# Designing a minibinder against a Collimonas NTF2 fold immunity protein

A tryptophan near the C-terminus marks the binding site on this target, an NTF2 fold immunity protein from Collimonas. The site is mostly loops, where hydrophobic side chains lie among lysines and acidic residues. The binder is a helical protein of 92 residues. All structures and binding changes described here are computed from modelled interfaces, not measured.

Target sequence: MPKNIEPSQTSREVAQLFFDEMAEWERWSSAADRLNDTVNQQRLAKVKEIFKKYLSKQALARHQSRYDFLDFGEPPEFQLEILRIEEDMPDKHWVYVPAGLIGGEGRYYLVLENGEWRIKYKEIDIANKGKWKKWLDL

Starting binder: MKTPKEVKKELKSLIIDIYDNRDTDLEKVFKLLKEVVKVVKDFAGNDDAEILAKEYYRQYKKAGIEKKDAYFHISVNLYRFFLRLVRRREKQ

Each mutant is made from the running best, initially the starting binder, and compared with it.

## Mutant 1: D20S/R80K

D20S/R80K is predicted to weaken binding sharply. On binder helix 1, Asp20 forms a salt bridge with the target's Lys129, whereas serine finds no lasting partner. On helix 4, Arg80 bridges the target's Asp71 and Glu77; lysine keeps Glu77 and touches Leu101 but lets go of Asp71. Two salt bridges vanish together, so this mutant cannot apportion the cost.

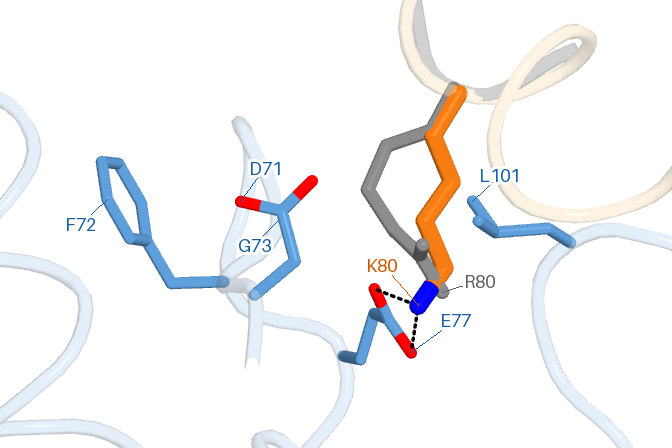
R80K near the target's Asp71, Glu77 and Leu101, with the old side chain gray, the new one orange and target residues blue. Only one of the repeated predictions is pictured each time, with dashes for its possible hydrogen bonds; the discussion ignores those that don't recur across predictions.

## Mutant 2: I16F

With I16F, predicted affinity falls. Ile16 on helix 1 rests against the target's Ile126. Phenylalanine keeps that contact and adds the target's Ile102, whose backbone also gains a hydrogen bond from binder Lys12. These gains do not explain the decline, though a larger side chain may fit less comfortably here.

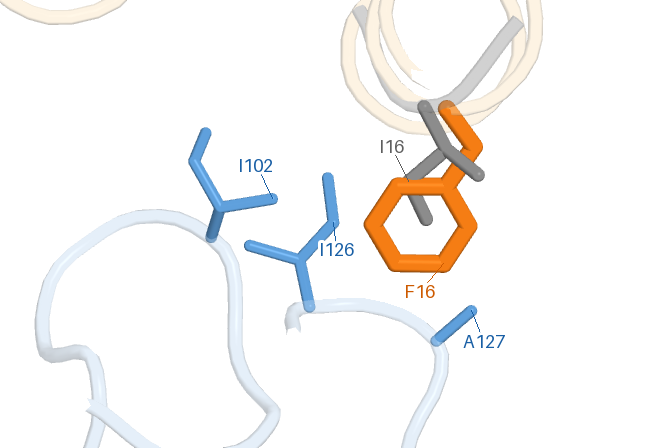
I16F beside the target's Ile102, Ile126 and Ala127.

## Mutant 3: N77D/Y79H

N77D/Y79H comes out behind in the prediction. Position 77 on helix 4 makes no stable target contact in either form. Tyr79 covers the target's Leu101 and Ile102, while the smaller, more polar histidine reaches only Leu101. Binder Tyr19 and Arg22 also lose hydrogen bonds to the target. Thinner hydrophobic cover is a plausible cause, but the new aspartate may contribute.

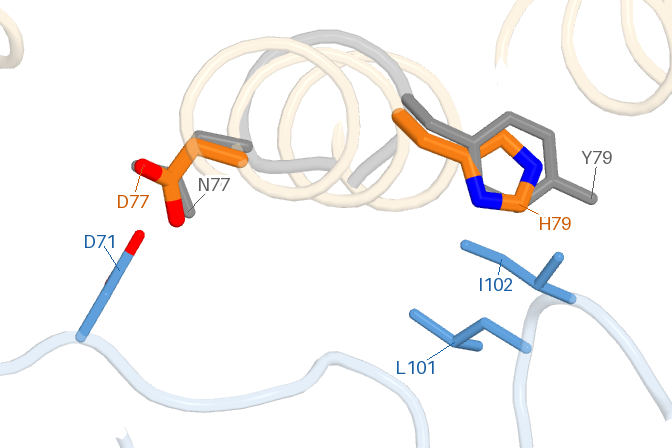
N77D/Y79H with the target's Asp71, Leu101 and Ile102.

## Mutant 4: Y60W/F72E

Y60W/F72E is expected to reduce affinity. On helix 3, tryptophan keeps Tyr60's contact with the target's Leu136 but trades Phe69 for Arg66. On helix 4, Phe72 nestles against the target's Ile124, Ile126 and Trp135, and glutamate retains only Trp135. A carboxylate probably suits this hydrophobic cluster poorly, although either change could be responsible.

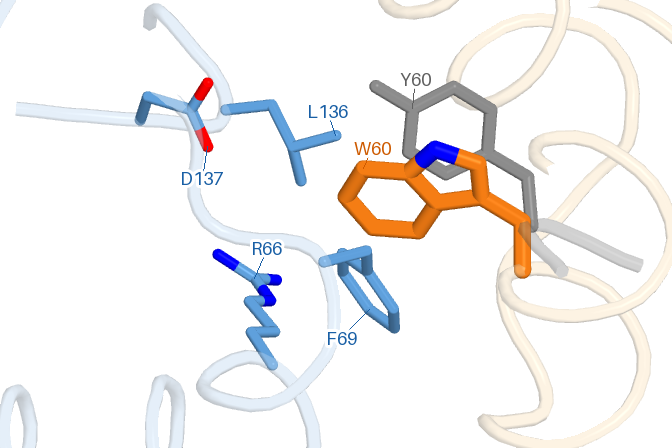
Y60W among the target's Arg66, Phe69, Leu136 and Asp137.

## Mutant 5: H73L

Predicted affinity drops with H73L. His73 on helix 4 lies against the target's Trp135 and Leu136 and hydrogen-bonds to the Leu136 backbone. Leucine, with neither a ring nor a polar group, keeps only the packing against Leu136. Binder Tyr19 also loses its original hydrogen bonds and finds the target's Lys134 instead, suggesting that the disturbance spreads.

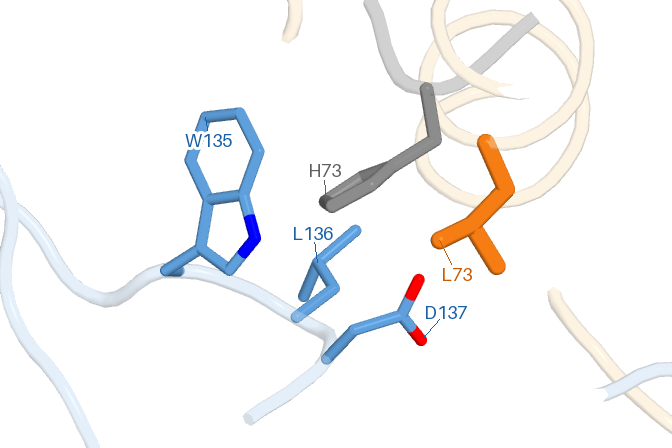
H73L next to the target's Trp135, Leu136 and Asp137.

## Mutant 6: K12A/R84M

K12A/R84M falls far behind in the prediction. Alanine on helix 1 gives up Lys12's packing against the target's Ile102. On helix 4, Arg84 forms a salt bridge with the target's Asp71 and a hydrogen bond to its Phe72 backbone. Methionine can do neither and only grazes the target's Arg34 and Glu74. Removing a like charge near Arg34 apparently does not offset the combined losses.

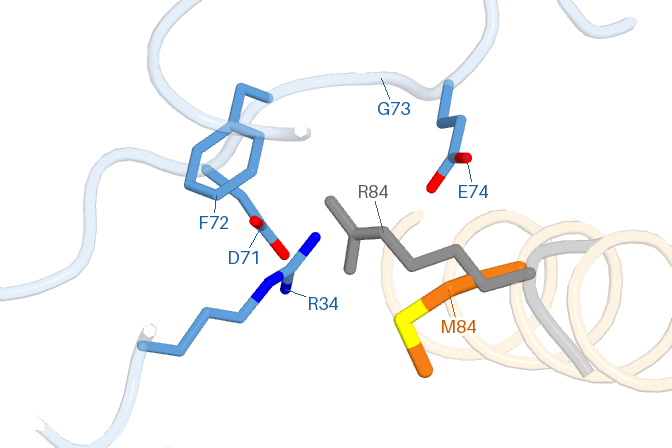
R84M with the target's Arg34, Asp71, Phe72 and Glu74.

## Mutant 7: R80Y

R80Y is predicted to weaken binding greatly. Tyrosine cannot replace arginine's salt bridges to the target's Asp71 and Glu77, and losing them is a likely cause. The mutant's binding arrangement is too uncertain to describe new contacts.

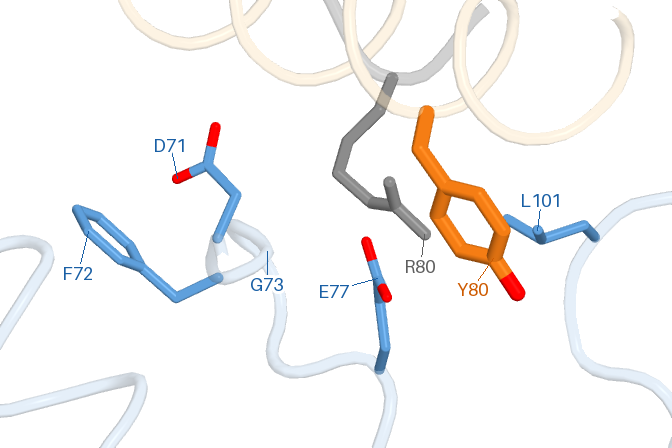
R80Y near the target's Asp71, Glu77 and Leu101.

## Mutant 8: E35K

E35K leaves predicted affinity essentially unchanged. Neither glutamate nor lysine at this helix 2 position holds a contact with the target, which probably explains why reversing the charge matters so little. A few contacts appear elsewhere without evident benefit, and the change is not kept.

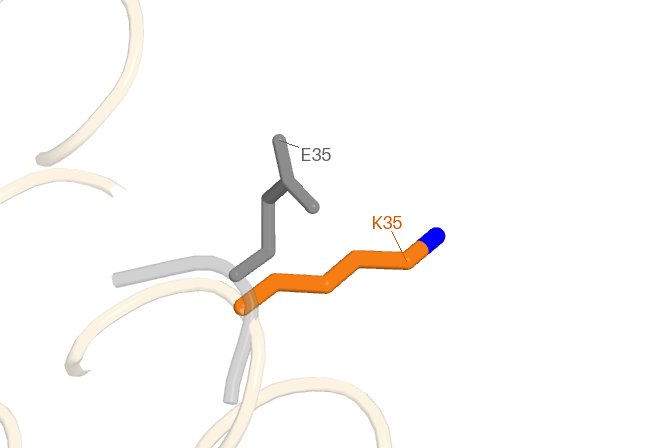
E35K, with no target residue close enough to be drawn.

## Mutant 9: I16K

I16K is expected to reduce affinity. Like phenylalanine, lysine touches the target's Ile102 as well as Ile126, but it brings a charge to a hydrophobic patch. Binder Asp20 also loses its salt bridge to the target's Lys129. Both replacements suggest that isoleucine's compact shape matters more than extra reach.

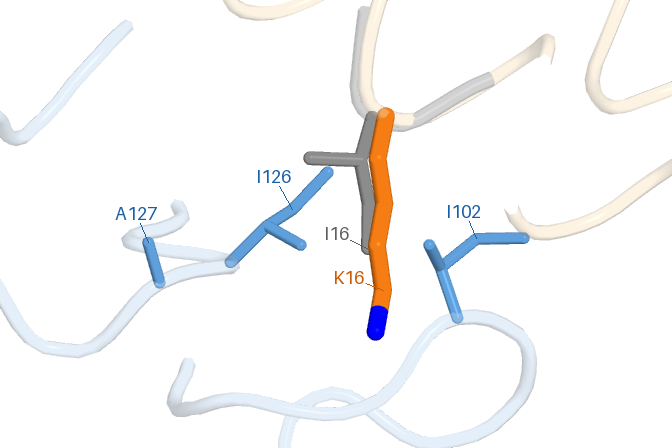
I16K beside the target's Ile102, Ile126 and Ala127.

## Mutant 10: I15A/R88A

For I15A/R88A, the prediction is weaker binding. Ile15 on helix 1 packs against the target's Ile102, which alanine scarcely reaches. Position 88 on helix 4 has no persistent target contact before or after. Lost hydrophobic packing is the simplest reading, though Arg88 could matter indirectly.

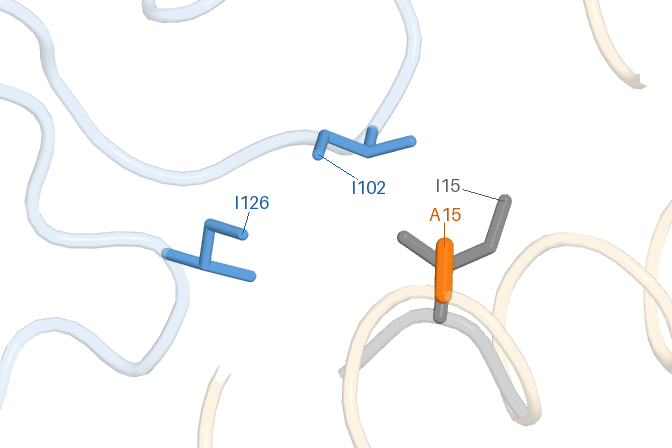
I15A facing the target's Ile102 and Ile126.

## Mutant 11: Y79F/R87V

Y79F/R87V comes out about level in the prediction. Phenylalanine covers the target's Leu101 and Ile102 as tyrosine does, and valine, further along helix 4, preserves Arg87's packing against the target's Glu74. The hydroxyl at 79 therefore looks dispensable, unless the two changes offset each other. The starting binder remains the running best.

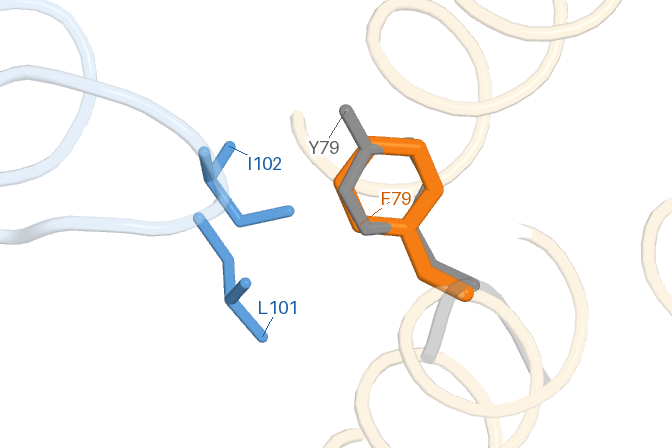
Y79F against the target's Leu101 and Ile102.

## Mutant 12: I16Y/H73N

Predicted affinity falls with I16Y/H73N. Tyr16 keeps the contact with the target's Ile126 and adds a hydrogen bond to its Ile102 backbone. Asn73 still touches the target's Trp135 and Leu136, but its hydrogen bond goes to Asp137 instead of the Leu136 backbone. Earlier single changes at both positions also lower predicted affinity, so either could account for this.

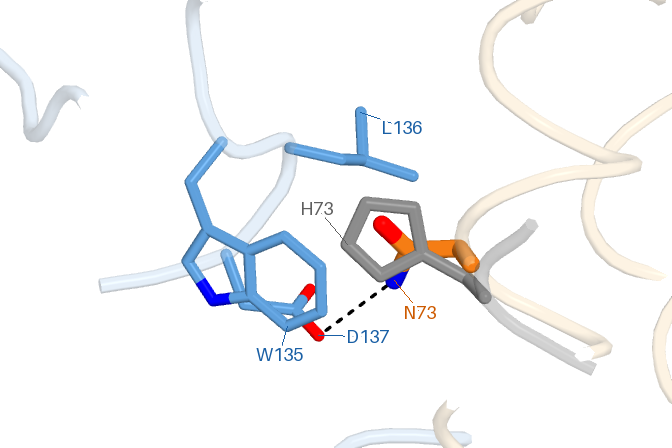
H73N next to the target's Trp135, Leu136 and Asp137.

## Mutant 13: H73R

H73R is expected to reduce affinity steeply. Arginine keeps the packing and backbone hydrogen bond at the target's Leu136 and gains a salt bridge with Asp137. However, it leaves Trp135 and brings positive charge close to the target's Arg66, while binder Tyr19, Arg22 and Tyr60 each lose a contact. Of the residues tried here, only histidine combines Trp135 packing with the Leu136 hydrogen bond, which may be its advantage.

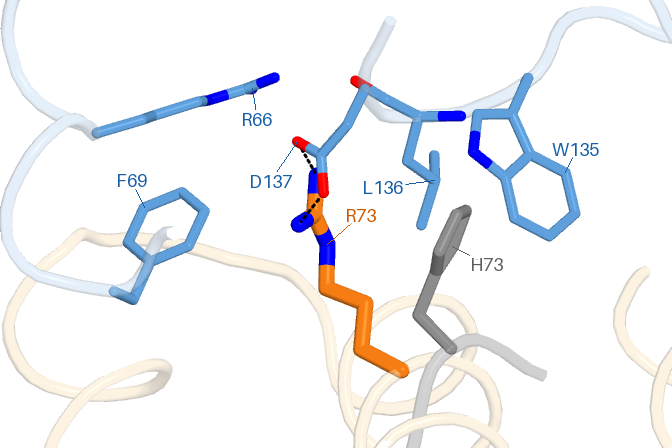
H73R among the target's Arg66, Trp135, Leu136 and Asp137.

## Mutant 14: R80K

R80K alone is predicted to weaken binding sharply. As in mutant 1, lysine pairs with the target's Glu77 and touches Leu101 but abandons Asp71. This change is thus sufficient for a large predicted loss, leaving the cost of D20S unknown. Positive charge seems not to be enough: arginine's broad guanidinium group can engage both carboxylates at once.

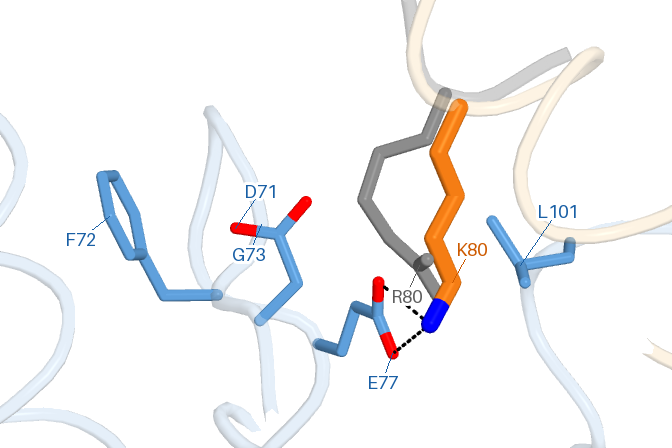
R80K near the target's Asp71, Glu77 and Leu101.

## Mutant 15: Y79W/R80H

Predicted affinity plunges with Y79W/R80H. No reliable arrangement emerges, so the new contacts are unknown. Histidine is shorter than arginine and mostly neutral, making it an unlikely bridge between the target's Asp71 and Glu77. That fits the other changes at 80, but the effect of tryptophan's bulk near the target's Leu101 and Ile102 cannot be separated.

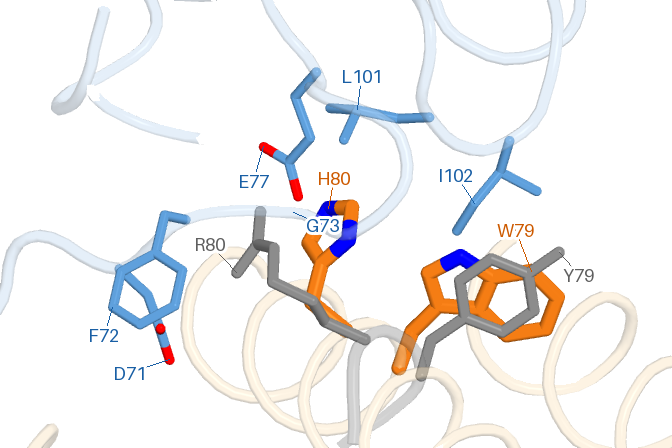
Y79W/R80H with the target's Asp71, Glu77, Leu101 and Ile102.

## Mutant 16: Y56R

Y56R is expected to enhance affinity. Tyr56 on helix 3 only brushes the target's Asp71. Arginine packs against the target's Phe69 and hydrogen-bonds to its backbone, while binder Arg80 adds packing against the target's Glu77. The long, flexible side chain seems to turn a marginal position into a useful grip on this acidic loop. This mutant becomes the running best.

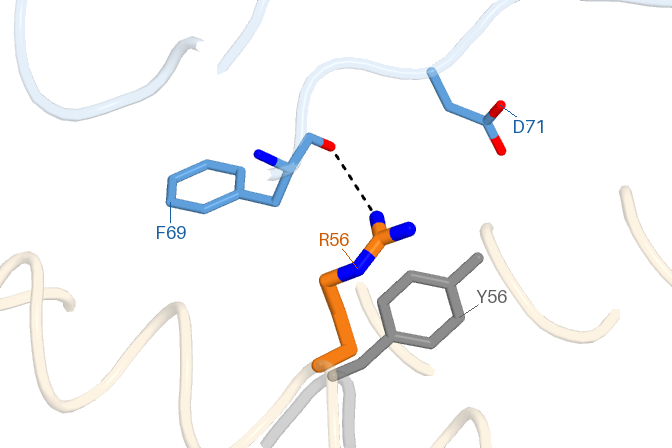
Y56R beside the target's Phe69 and Asp71.

## Mutant 17: Y19F/D69M

Added to Y56R, Y19F/D69M is predicted to strengthen binding. On helix 1, Phe19 loses tyrosine's hydrogen bonds to the target's Ile124 and Lys131 backbones. It keeps the packing against Ile124, Ile126 and Lys133, and its own backbone still hydrogen-bonds to Lys133. On helix 4, Asp69 touches the target's Leu136, while methionine also reaches Lys134. Nonpolar side chains may be cheaper to bury at these positions, but neither change is tested alone. Both are carried forward.

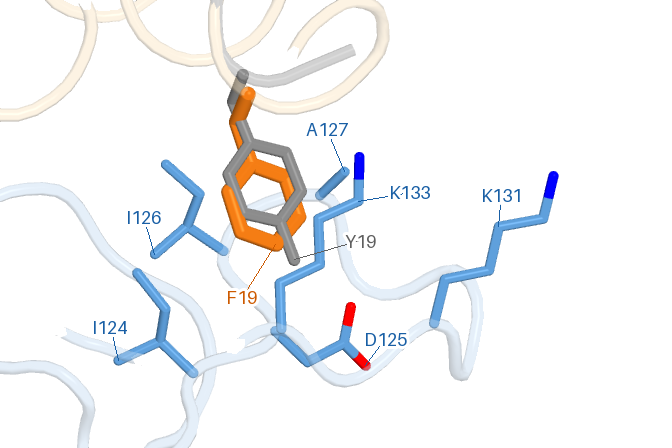
Y19F among the target's Ile124, Ile126, Lys131 and Lys133.

## The final design

The best design overall is mutant 17, carrying Y19F/Y56R/D69M. Its predicted affinity is far above that of the starting binder, and its interface is modelled with confidence.

Final binder: MKTPKEVKKELKSLIIDIFDNRDTDLEKVFKLLKEVVKVVKDFAGNDDAEILAKERYRQYKKAGIEKKMAYFHISVNLYRFFLRLVRRREKQ

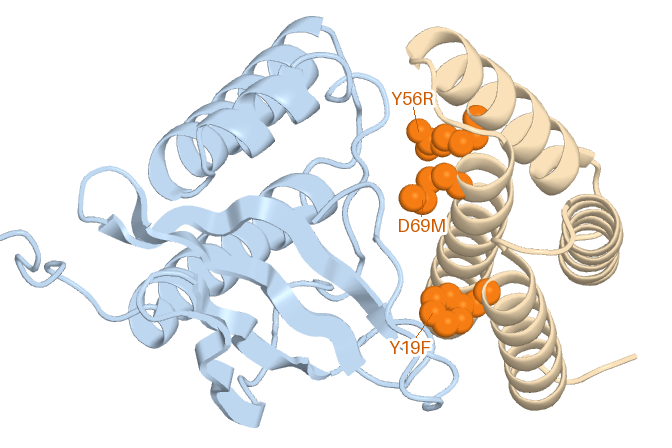
The whole final complex, with the target pale blue, the binder pale orange and the side chains of Y19F/Y56R/D69M as orange spheres.

## What this target wants

At the target's Asp71 and Glu77, the predictions favor arginine at binder position 80, where lysine and tyrosine are both very costly. Arg84 also engages Asp71 and looks worth keeping, though it is only changed in a pair. Arginine at 56 secures the neighbouring target residue Phe69.

Around the target's Trp135 and Leu136, they favor histidine at 73 over leucine or arginine. Binder Tyr60, Phe72 and Val76 supply the surrounding packing, and Met69 is favored together with Phe19.

Over the target's Leu101, Ile102, Ile124 and Ile126, they favor well-fitted hydrophobic side chains: isoleucine at 16 and, on evidence from paired changes, isoleucine at 15, phenylalanine at 19 and 72, and tyrosine or phenylalanine at 79. Binder Asp20 and Asp23 pair with the target's Lys129 and Lys133 at the edge, although their individual worth is untested.

The predictions argue against adding charge or bulk at 16, and more tentatively against shrinking or charging the other hydrophobic residues. They also caution against gaining a new contact at the expense of those that His73 and Arg80 already make.